A protein surface built mostly from helices, with small nonpolar side chains lying among charged ones, sets an antibody two tasks at once. Its loops must fit closely enough to displace water from the nonpolar patches, yet any charged group they cover needs a partner in place of the water it loses. The site considered here, on a stress-response A/B barrel domain-containing protein from Microbacterium, is such a surface.

Target sequence: MIRHIVMFQLASSDPAEKDAQVARAKTELEALVGVVPGLRSMEVTRNGAYEGANMDFMLVADFDDLAALEAYQVHPEHEKVAAYIGTIRSGRAAIDFEV

Starting antibody Fv: VH: QITLKESGPTLVKPTQTLTLTCTVSGFSLTDYYVNWIRQPPGKALEWLGVIMPVGYAAYNAAFMSRLTITKDNSKNQVVLTMNNMDPVDTATYYCARTDLSLQGKEFDYWGQGTLVTVSS VL: DIQMTQSPSSLSASVGDRVTITCKASQDIYGFLAWYQQKPGKAPKLLIYDASTRFTGVPDRFSGSGYGTDFTFTISSLQPEDIATYFCQQALIYPATFGQGTKLEIK

The predicted pose of the binder on its target:
Amino acid sequence: MIRHIVMFQLASSDPAEKDAQVARAKTELEALVGVVPGLRSMEVTRNGAYEGANMDFMLVADFDDLAALEAYQVHPEHEKVAAYIGTIRSGRAAIDFEV
Amino acid sequence: QITLKESGPTLVKPTQTLTLTCTVSGFSLTDYYVNWIRQPPGKALEWLGVIMPVGYAAYNAAFMSRLTITKDNSKNQVVLTMNNMDPVDTATYYCARTDLSLQGKEFDYWGQGTLVTVSS
Amino acid sequence: DIQMTQSPSSLSASVGDRVTITCKASQDIYGFLAWYQQKPGKAPKLLIYDASTRFTGVPDRFSGSGYGTDFTFTISSLQPEDIATYFCQQALIYPATFGQGTKLEIK
């Protein structure tokens, strides 16, 4: 099983706008479970401390294997969500590892 | 210097299988997507499919029943196999790279292309 | 699949002219639009990605704009070497889809 962790910085400086953006990202990303084959779980979490120093939100997703992760990268429903996130983010860091 | 180059037969008879090889240099197939795209004479470009770093391939639904894309990372080669060729498949065939860091599915570097003619 | 409609299909202009080409997507593609130049007998060359970002080595006279479904490509001062076919591509989802192209000629 592959764990995929991605942390995002948002471009906005308005806390209310950030919260709305993360709420939408959470809804759309978590809805991919049961839609994208080989995606076992998805959890989106808003940063709760050290605003400005920490990233703004993260996802933690589990996949059957690396091939499922690659299939997810090109899945049409994921691509739409990734496109939205791409319009609101200013930074991204990711790690992938076997669990 | 980033390069891609298509090689293979330029003439194929109807019903035969086309095999084209894209040889890449200046980047690793473990880090970039490689796509196959064709252009029928005087017509718009058509995306055929893509192969990704771990080896997952995705295909245009219009072609997926007769299309296979594979690669050999150690040889820097991506191979297109297209079964049951027809005269309407006459086109210039390109391989092209996608850089994930650009966030979109655009094609930053292209091969020179190879014209494949399908006729008796 | 996302349909890309490009206009005009052909264009004739003089050196130094400002040239504008438009591209319309059948659904929202946000800013995921690329522009290509294809000279006769040559492979396409990426000019603009993300609707407005010039690719490396692309001259400043080439620019792009738009968001959502309506996009514009501009050559601010046409040069003789700009004779080519130009086309857009939506870069949001597979299958990648292309405009039919605009053939640009110098009069």

All structures and changes in binding described here are computed predictions, and none has been measured. Antibody residues are marked HC (heavy chain) or LC (light chain) and numbered sequentially along each chain, not by an antibody convention. Each trial makes one change to the template, the best design so far, and is compared with it.

Trial 1 makes the change HC V54→R in CDR-H2, which is predicted to weaken binding. A compact nonpolar side chain becomes long and positively charged. Neither the starting design nor this variant can be placed reliably on the target, so no contact can be blamed. The starting design remains the template.

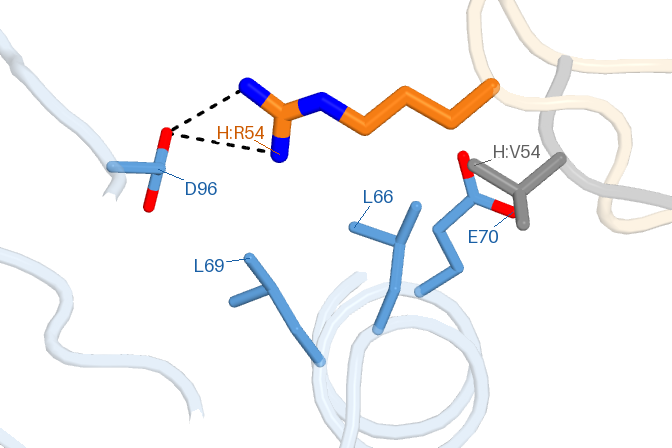
HC V54→R with target L66, L69, E70 and D96; in the close-ups the old side chain is gray, the new one orange and the target's residues blue. Each close-up shows one of several predicted models, with close polar atoms joined by dashes; a bond that most other predictions lack is treated as absent in the text.

In trial 2, HC K105→M in CDR-H3 gives a predicted loss. Methionine keeps much of lysine's length but gives up its positive charge. The binding geometry is again uncertain, leaving the cost without a structural explanation, and lysine stays.

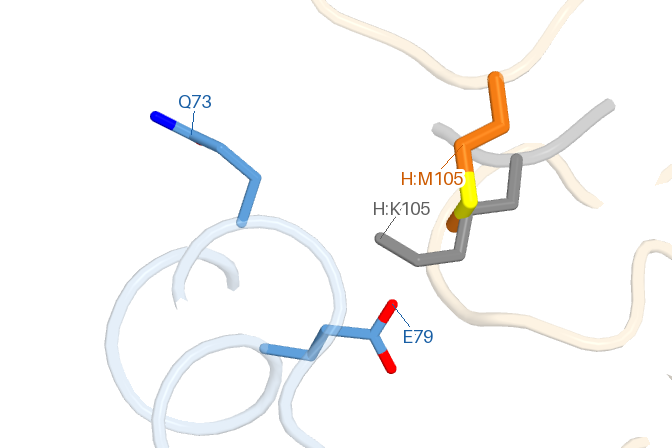
HC K105→M, shown with target Q73 and E79.

Trial 3, HC M52→Y in CDR-H2, scores below the template. A flexible chain is exchanged for a broad aromatic ring with a hydroxyl group. With no dependable model of either complex, what the ring meets is unknown. The change is dropped.

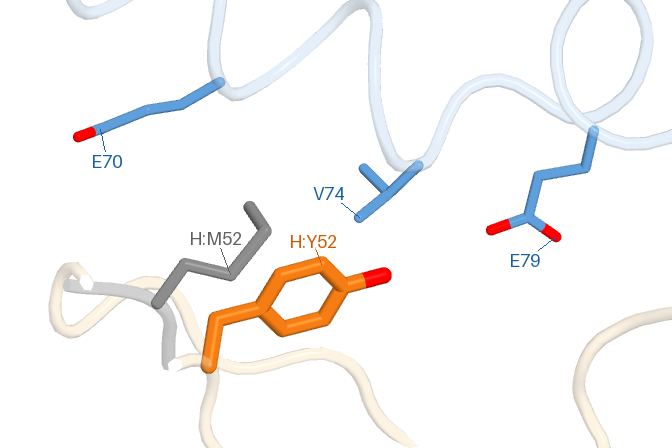
HC M52→Y, shown with target E70, V74 and E79.

In trial 4, HC M52→L gives a large predicted gain. Where the methionine design has no well-defined placement, this one does, with leucine resting against target E70 and V74. These residues lie about one helical turn apart and present a shared face. Leucine is shorter and less flexible than methionine and smaller than tyrosine, so it plausibly fits that face better than either. This variant becomes the template.

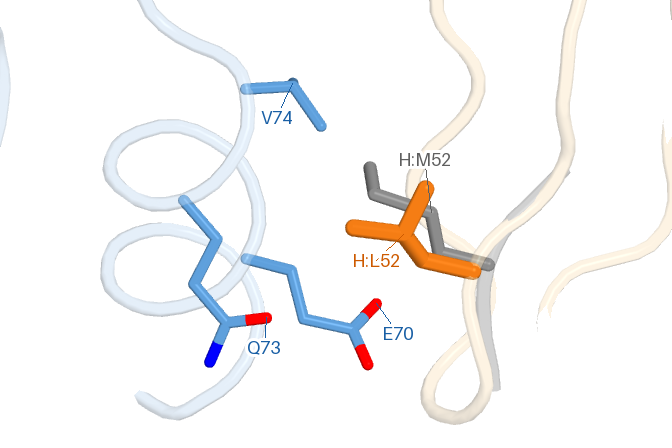
HC M52→L with target E70, Q73 and V74.

Trial 5 introduces HC A58→F in CDR-H2, and the variant is predicted to bind worse. Alanine only grazes target V74, whereas phenylalanine packs against it. Added contact is therefore no guarantee of improvement. The ring may be awkward to accommodate, although the contacts do not reveal the cost. Alanine is kept.

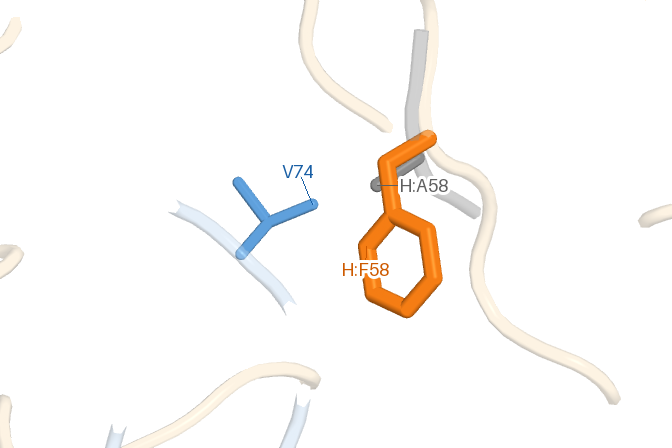
HC A58→F beside target V74.

Trial 6, LC Y30→D in CDR-L1, scores far below the template. Tyrosine lies across target A83 and T87; aspartate contacts target G86 and T87, leaving A83. A short, charged side chain is probably a poor cover for this uncharged patch. A backbone hydrogen bond appears from LC Y94 to target E79 without making up the difference, and tyrosine stays.

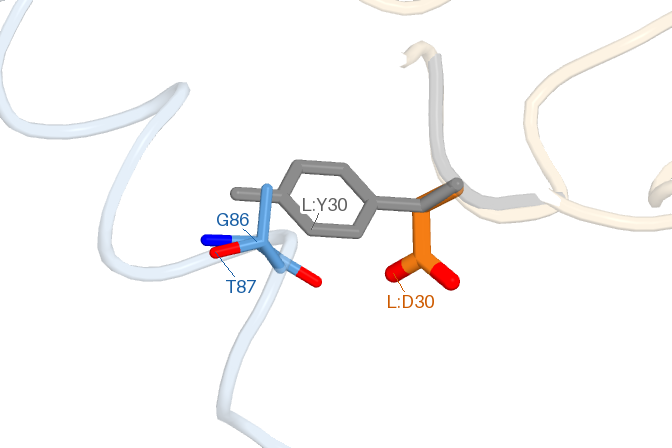
LC Y30→D with target G86 and T87, the old binder laid onto the new pose.

In trial 7, HC V54→A leaves predicted binding about the same. Both residues pack against target L66 and E70, and both hydrogen bond to E70 through the backbone. That bond needs no particular side chain, and valine's extra carbons appear to add little. The template keeps valine.

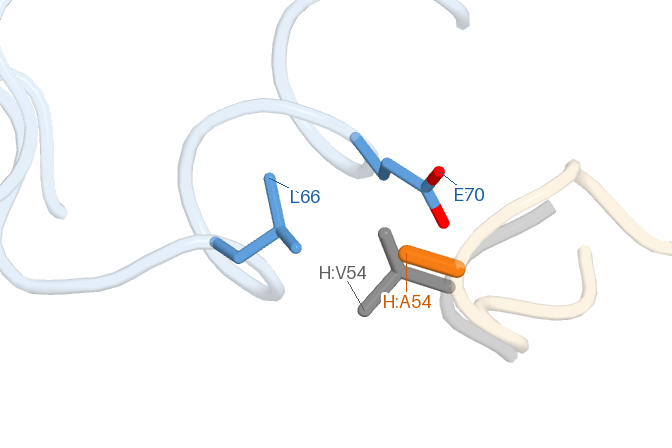
HC V54→A with target L66 and E70.

Trial 8 makes the change HC P53→I in CDR-H2, for a predicted loss. Proline has only a glancing contact with target E70. Isoleucine, which has the backbone NH that proline lacks, forms a backbone hydrogen bond to E70, and HC A58 settles against target V74. These additions do not explain a loss. One possibility is that proline's ring holds the loop in a useful shape, which is worth more than another bond. Proline is retained.

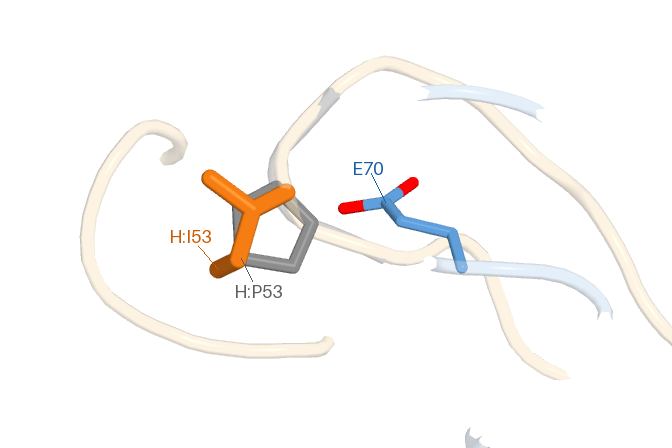
HC P53→I beside target E70.

With HC Q103→S in CDR-H3, trial 9 scores about level with the template. Glutamine rests on target G86 and R89, which the shorter serine scarcely reaches. Since giving up this packing costs so little, glutamine probably contributes little here. The template is unchanged.

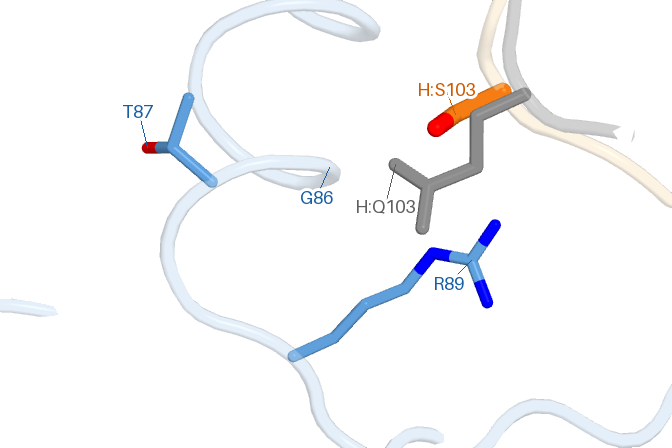
HC Q103→S with target G86, T87 and R89.

In trial 10, HC A58→G is predicted to weaken binding. Removing the methyl group ends the faint contact with target V74 and allows the backbone more freedom; either could matter. With both glycine and phenylalanine scoring below alanine, the position seems to prefer a small side chain to none or to a large ring. Alanine stays.

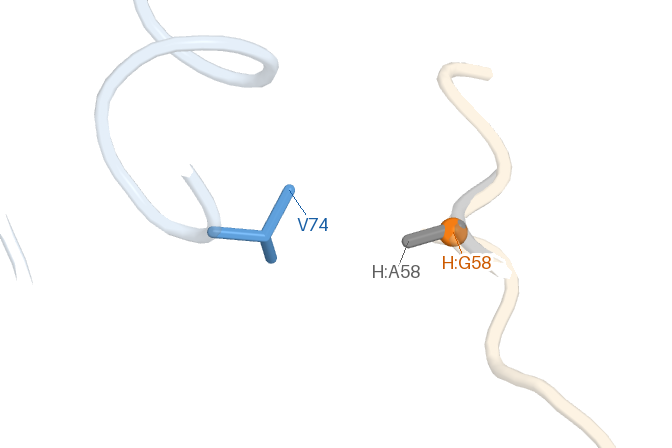
HC A58→G beside target V74.

Trial 11, HC Y33→E in CDR-H1, brings a large predicted loss. Tyrosine merely brushes target Q73, and glutamate makes no lasting contact with the target, while LC Y94 gains its backbone bond to target E79. So small a lost contact hardly accounts for the result. The ring may support neighboring antibody loops, or a new negative charge may be unwelcome at a site containing target E70 and E79. The change is not kept.

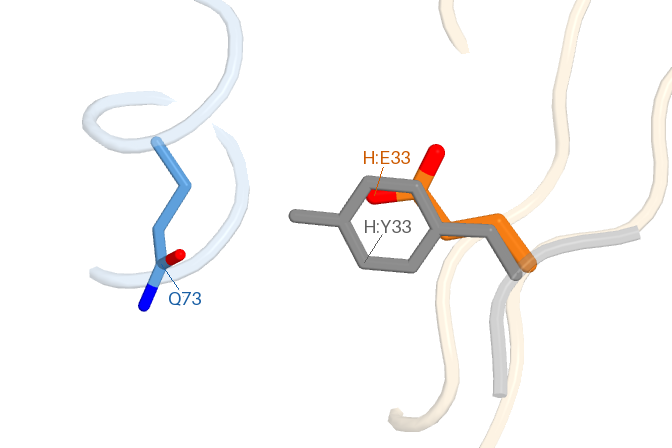
HC Y33→E beside target Q73.

In trial 12, the variant carrying HC Y56→N in CDR-H2 is predicted to bind worse. Tyrosine packs against target E70, A71 and V74 and bonds to E70 through its backbone. Asparagine keeps all of this except the V74 contact, and adds hydrogen bonds to E70 and to the backbone of target A67. Elsewhere HC V54 gains contact with target A67, but HC K105 loses its packing against target E79, as does LC F32 against target A83. New hydrogen bonds largely replace bonds to water, so they may not repay the lost packing. Tyrosine remains.

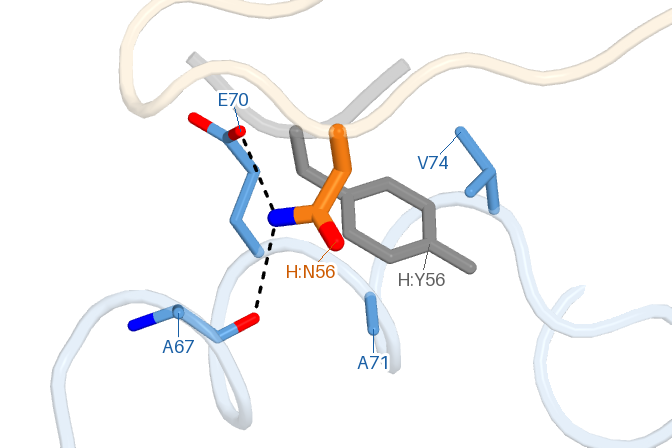
HC Y56→N with target A67, E70, A71 and V74.

Trial 13, HC G55→E in CDR-H2, scores below the template. The backbone hydrogen bond to target E70 survives, and HC Q103 gains one to the backbone of target G86, so the contacts show no obvious defect. The new carboxylate may repel that of target E70, or the loop may need a backbone conformation that glycine adopts most easily. Glycine is kept.

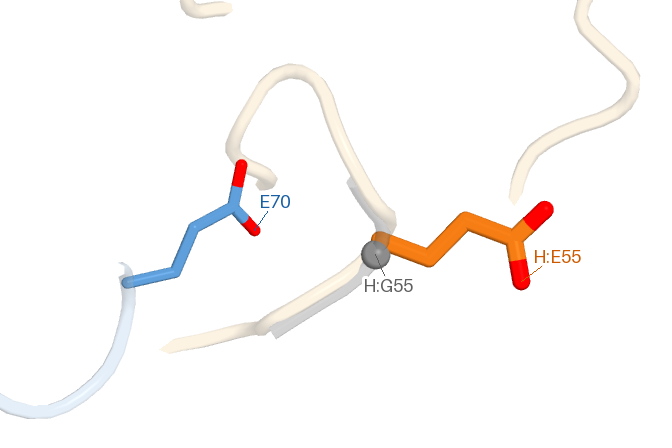
HC G55→E beside target E70.

In trial 14, LC L92→I in CDR-L3 is predicted to strengthen binding greatly. Both isomers pack against target A83, and the differences appear nearby: LC Y30 now reaches target Y84, and LC Y94 makes its backbone hydrogen bond to target E79. Isoleucine branches closer to the backbone and may seat the light-chain loops more favorably. The bond alone is a doubtful explanation, since it also appears in two variants with large predicted losses. This design becomes the template, carrying HC L52 and LC I92.

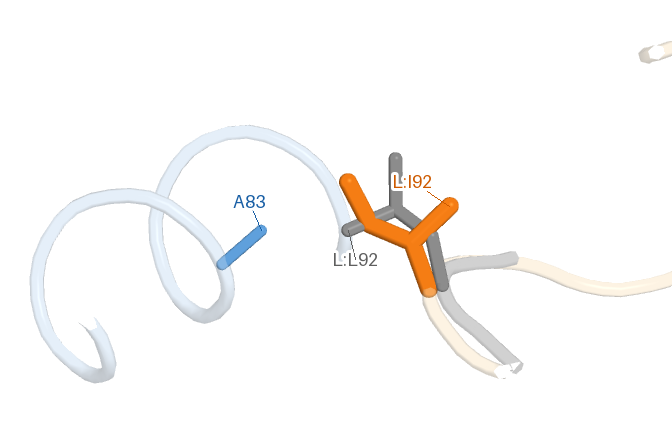
LC L92→I beside target A83.

Trial 15 introduces LC Y30→M, and the variant is predicted to bind far worse. Methionine touches the same target residues as tyrosine, A83, Y84 and T87, so the identity of its partners cannot explain the loss. Taken with the aspartate result, this suggests that the patch favors tyrosine's flat, rigid ring, and that nonpolar character alone is insufficient. Tyrosine stays.

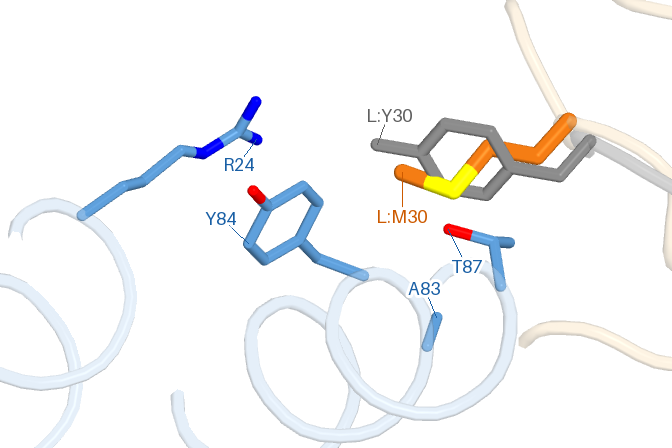
LC Y30→M with target R24, A83, Y84 and T87.

In trial 16, HC V54→I makes no appreciable difference to predicted binding. Packing against target L66 and E70 persists, as does the backbone bond to E70. Alanine, valine and isoleucine thus all seem acceptable, as expected if the backbone does most of the work. Arginine, tried only in the starting design, may exceed that tolerance. Valine is retained.

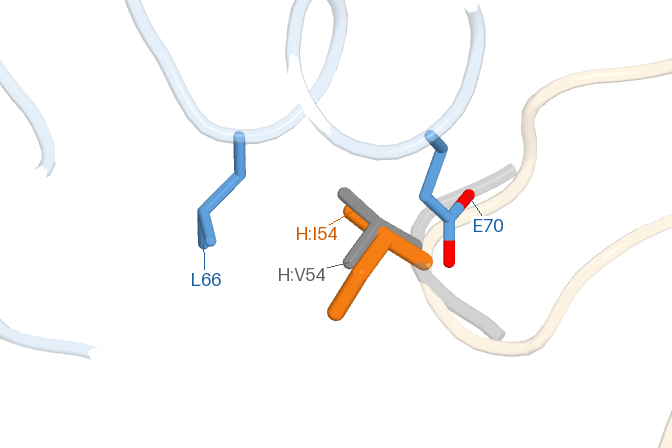
HC V54→I with target L66 and E70.

Trial 17, HC Q103→W, gives a predicted gain. Glutamine contacts only target G86 and R89. Tryptophan keeps both, extends to target A82 and I85 in the helix and F8 and R92 in the strands, and hydrogen bonds to the backbone of A82. Elsewhere HC A58 closes on target V74, while LC Y30 loses contact with target Y84. The indole plausibly fills space between helix and sheet that neither glutamine nor serine fills, which would also explain why those two score alike. The change is carried forward.

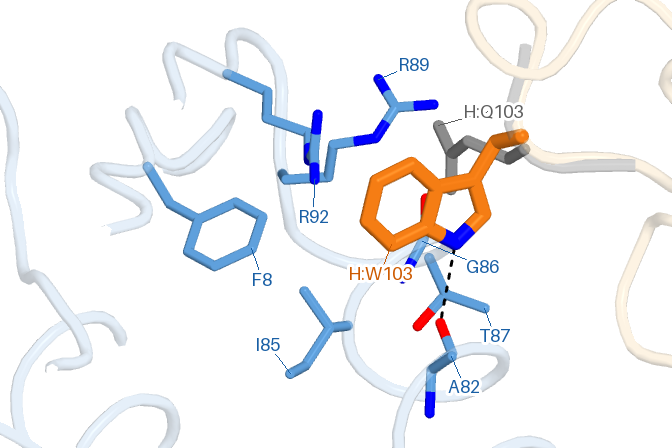
HC Q103→W with target F8, A82, I85, G86, T87, R89 and R92.

The best design of the series combines HC M52→L / HC Q103→W / LC L92→I. It scores far above the starting design, and its interface is modelled with confidence.

Its sequence: VH: QITLKESGPTLVKPTQTLTLTCTVSGFSLTDYYVNWIRQPPGKALEWLGVILPVGYAAYNAAFMSRLTITKDNSKNQVVLTMNNMDPVDTATYYCARTDLSLWGKEFDYWGQGTLVTVSS VL: DIQMTQSPSSLSASVGDRVTITCKASQDIYGFLAWYQQKPGKAPKLLIYDASTRFTGVPDRFSGSGYGTDFTFTISSLQPEDIATYFCQQAIIYPATFGQGTKLEIK

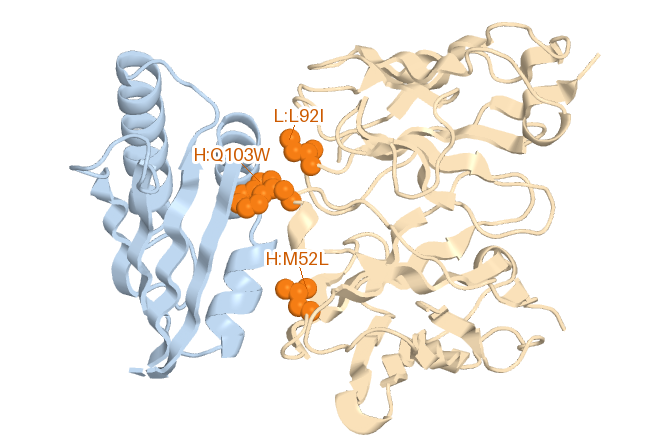
The whole final complex, with the target pale blue, the binder pale orange and the side chains that differ from the start as orange spheres.

The predictions favor a binder that covers two helical patches and gives both of the site's glutamates a partner. Around target E70 and V74, CDR-H2 carries the interface. It does best with leucine at HC 52 and tyrosine at HC 56 for packing, while the backbones of HC V54, G55 and Y56 hydrogen bond to E70. Proline at HC 53, glycine at HC 55 and alanine at HC 58 are preferred, perhaps for the shape they give the loop, whereas HC 54 accepts aliphatic side chains of several sizes.

Along the stretch from target E79 to T87, HC K105 forms a salt bridge with E79, LC I93 packs against it, and LC Y94 bonds to it through the backbone while also touching target V74. Target A83 is covered by the rings of LC Y30 and LC F32 and by LC I92, where isoleucine is strongly favored over leucine. At HC 103 the predictions favor tryptophan, a large ring with a hydrogen bond donor that reaches from this helix to the strands.

They disfavor acidic replacements at HC 33, HC 55 and LC 30, large rings at HC 52 and HC 58 and, on the less certain evidence of the starting design, arginine at HC 54 or methionine at HC 105. They also favor keeping the tyrosines at LC 30, HC 56 and HC 33, even though the last makes almost no contact with the target.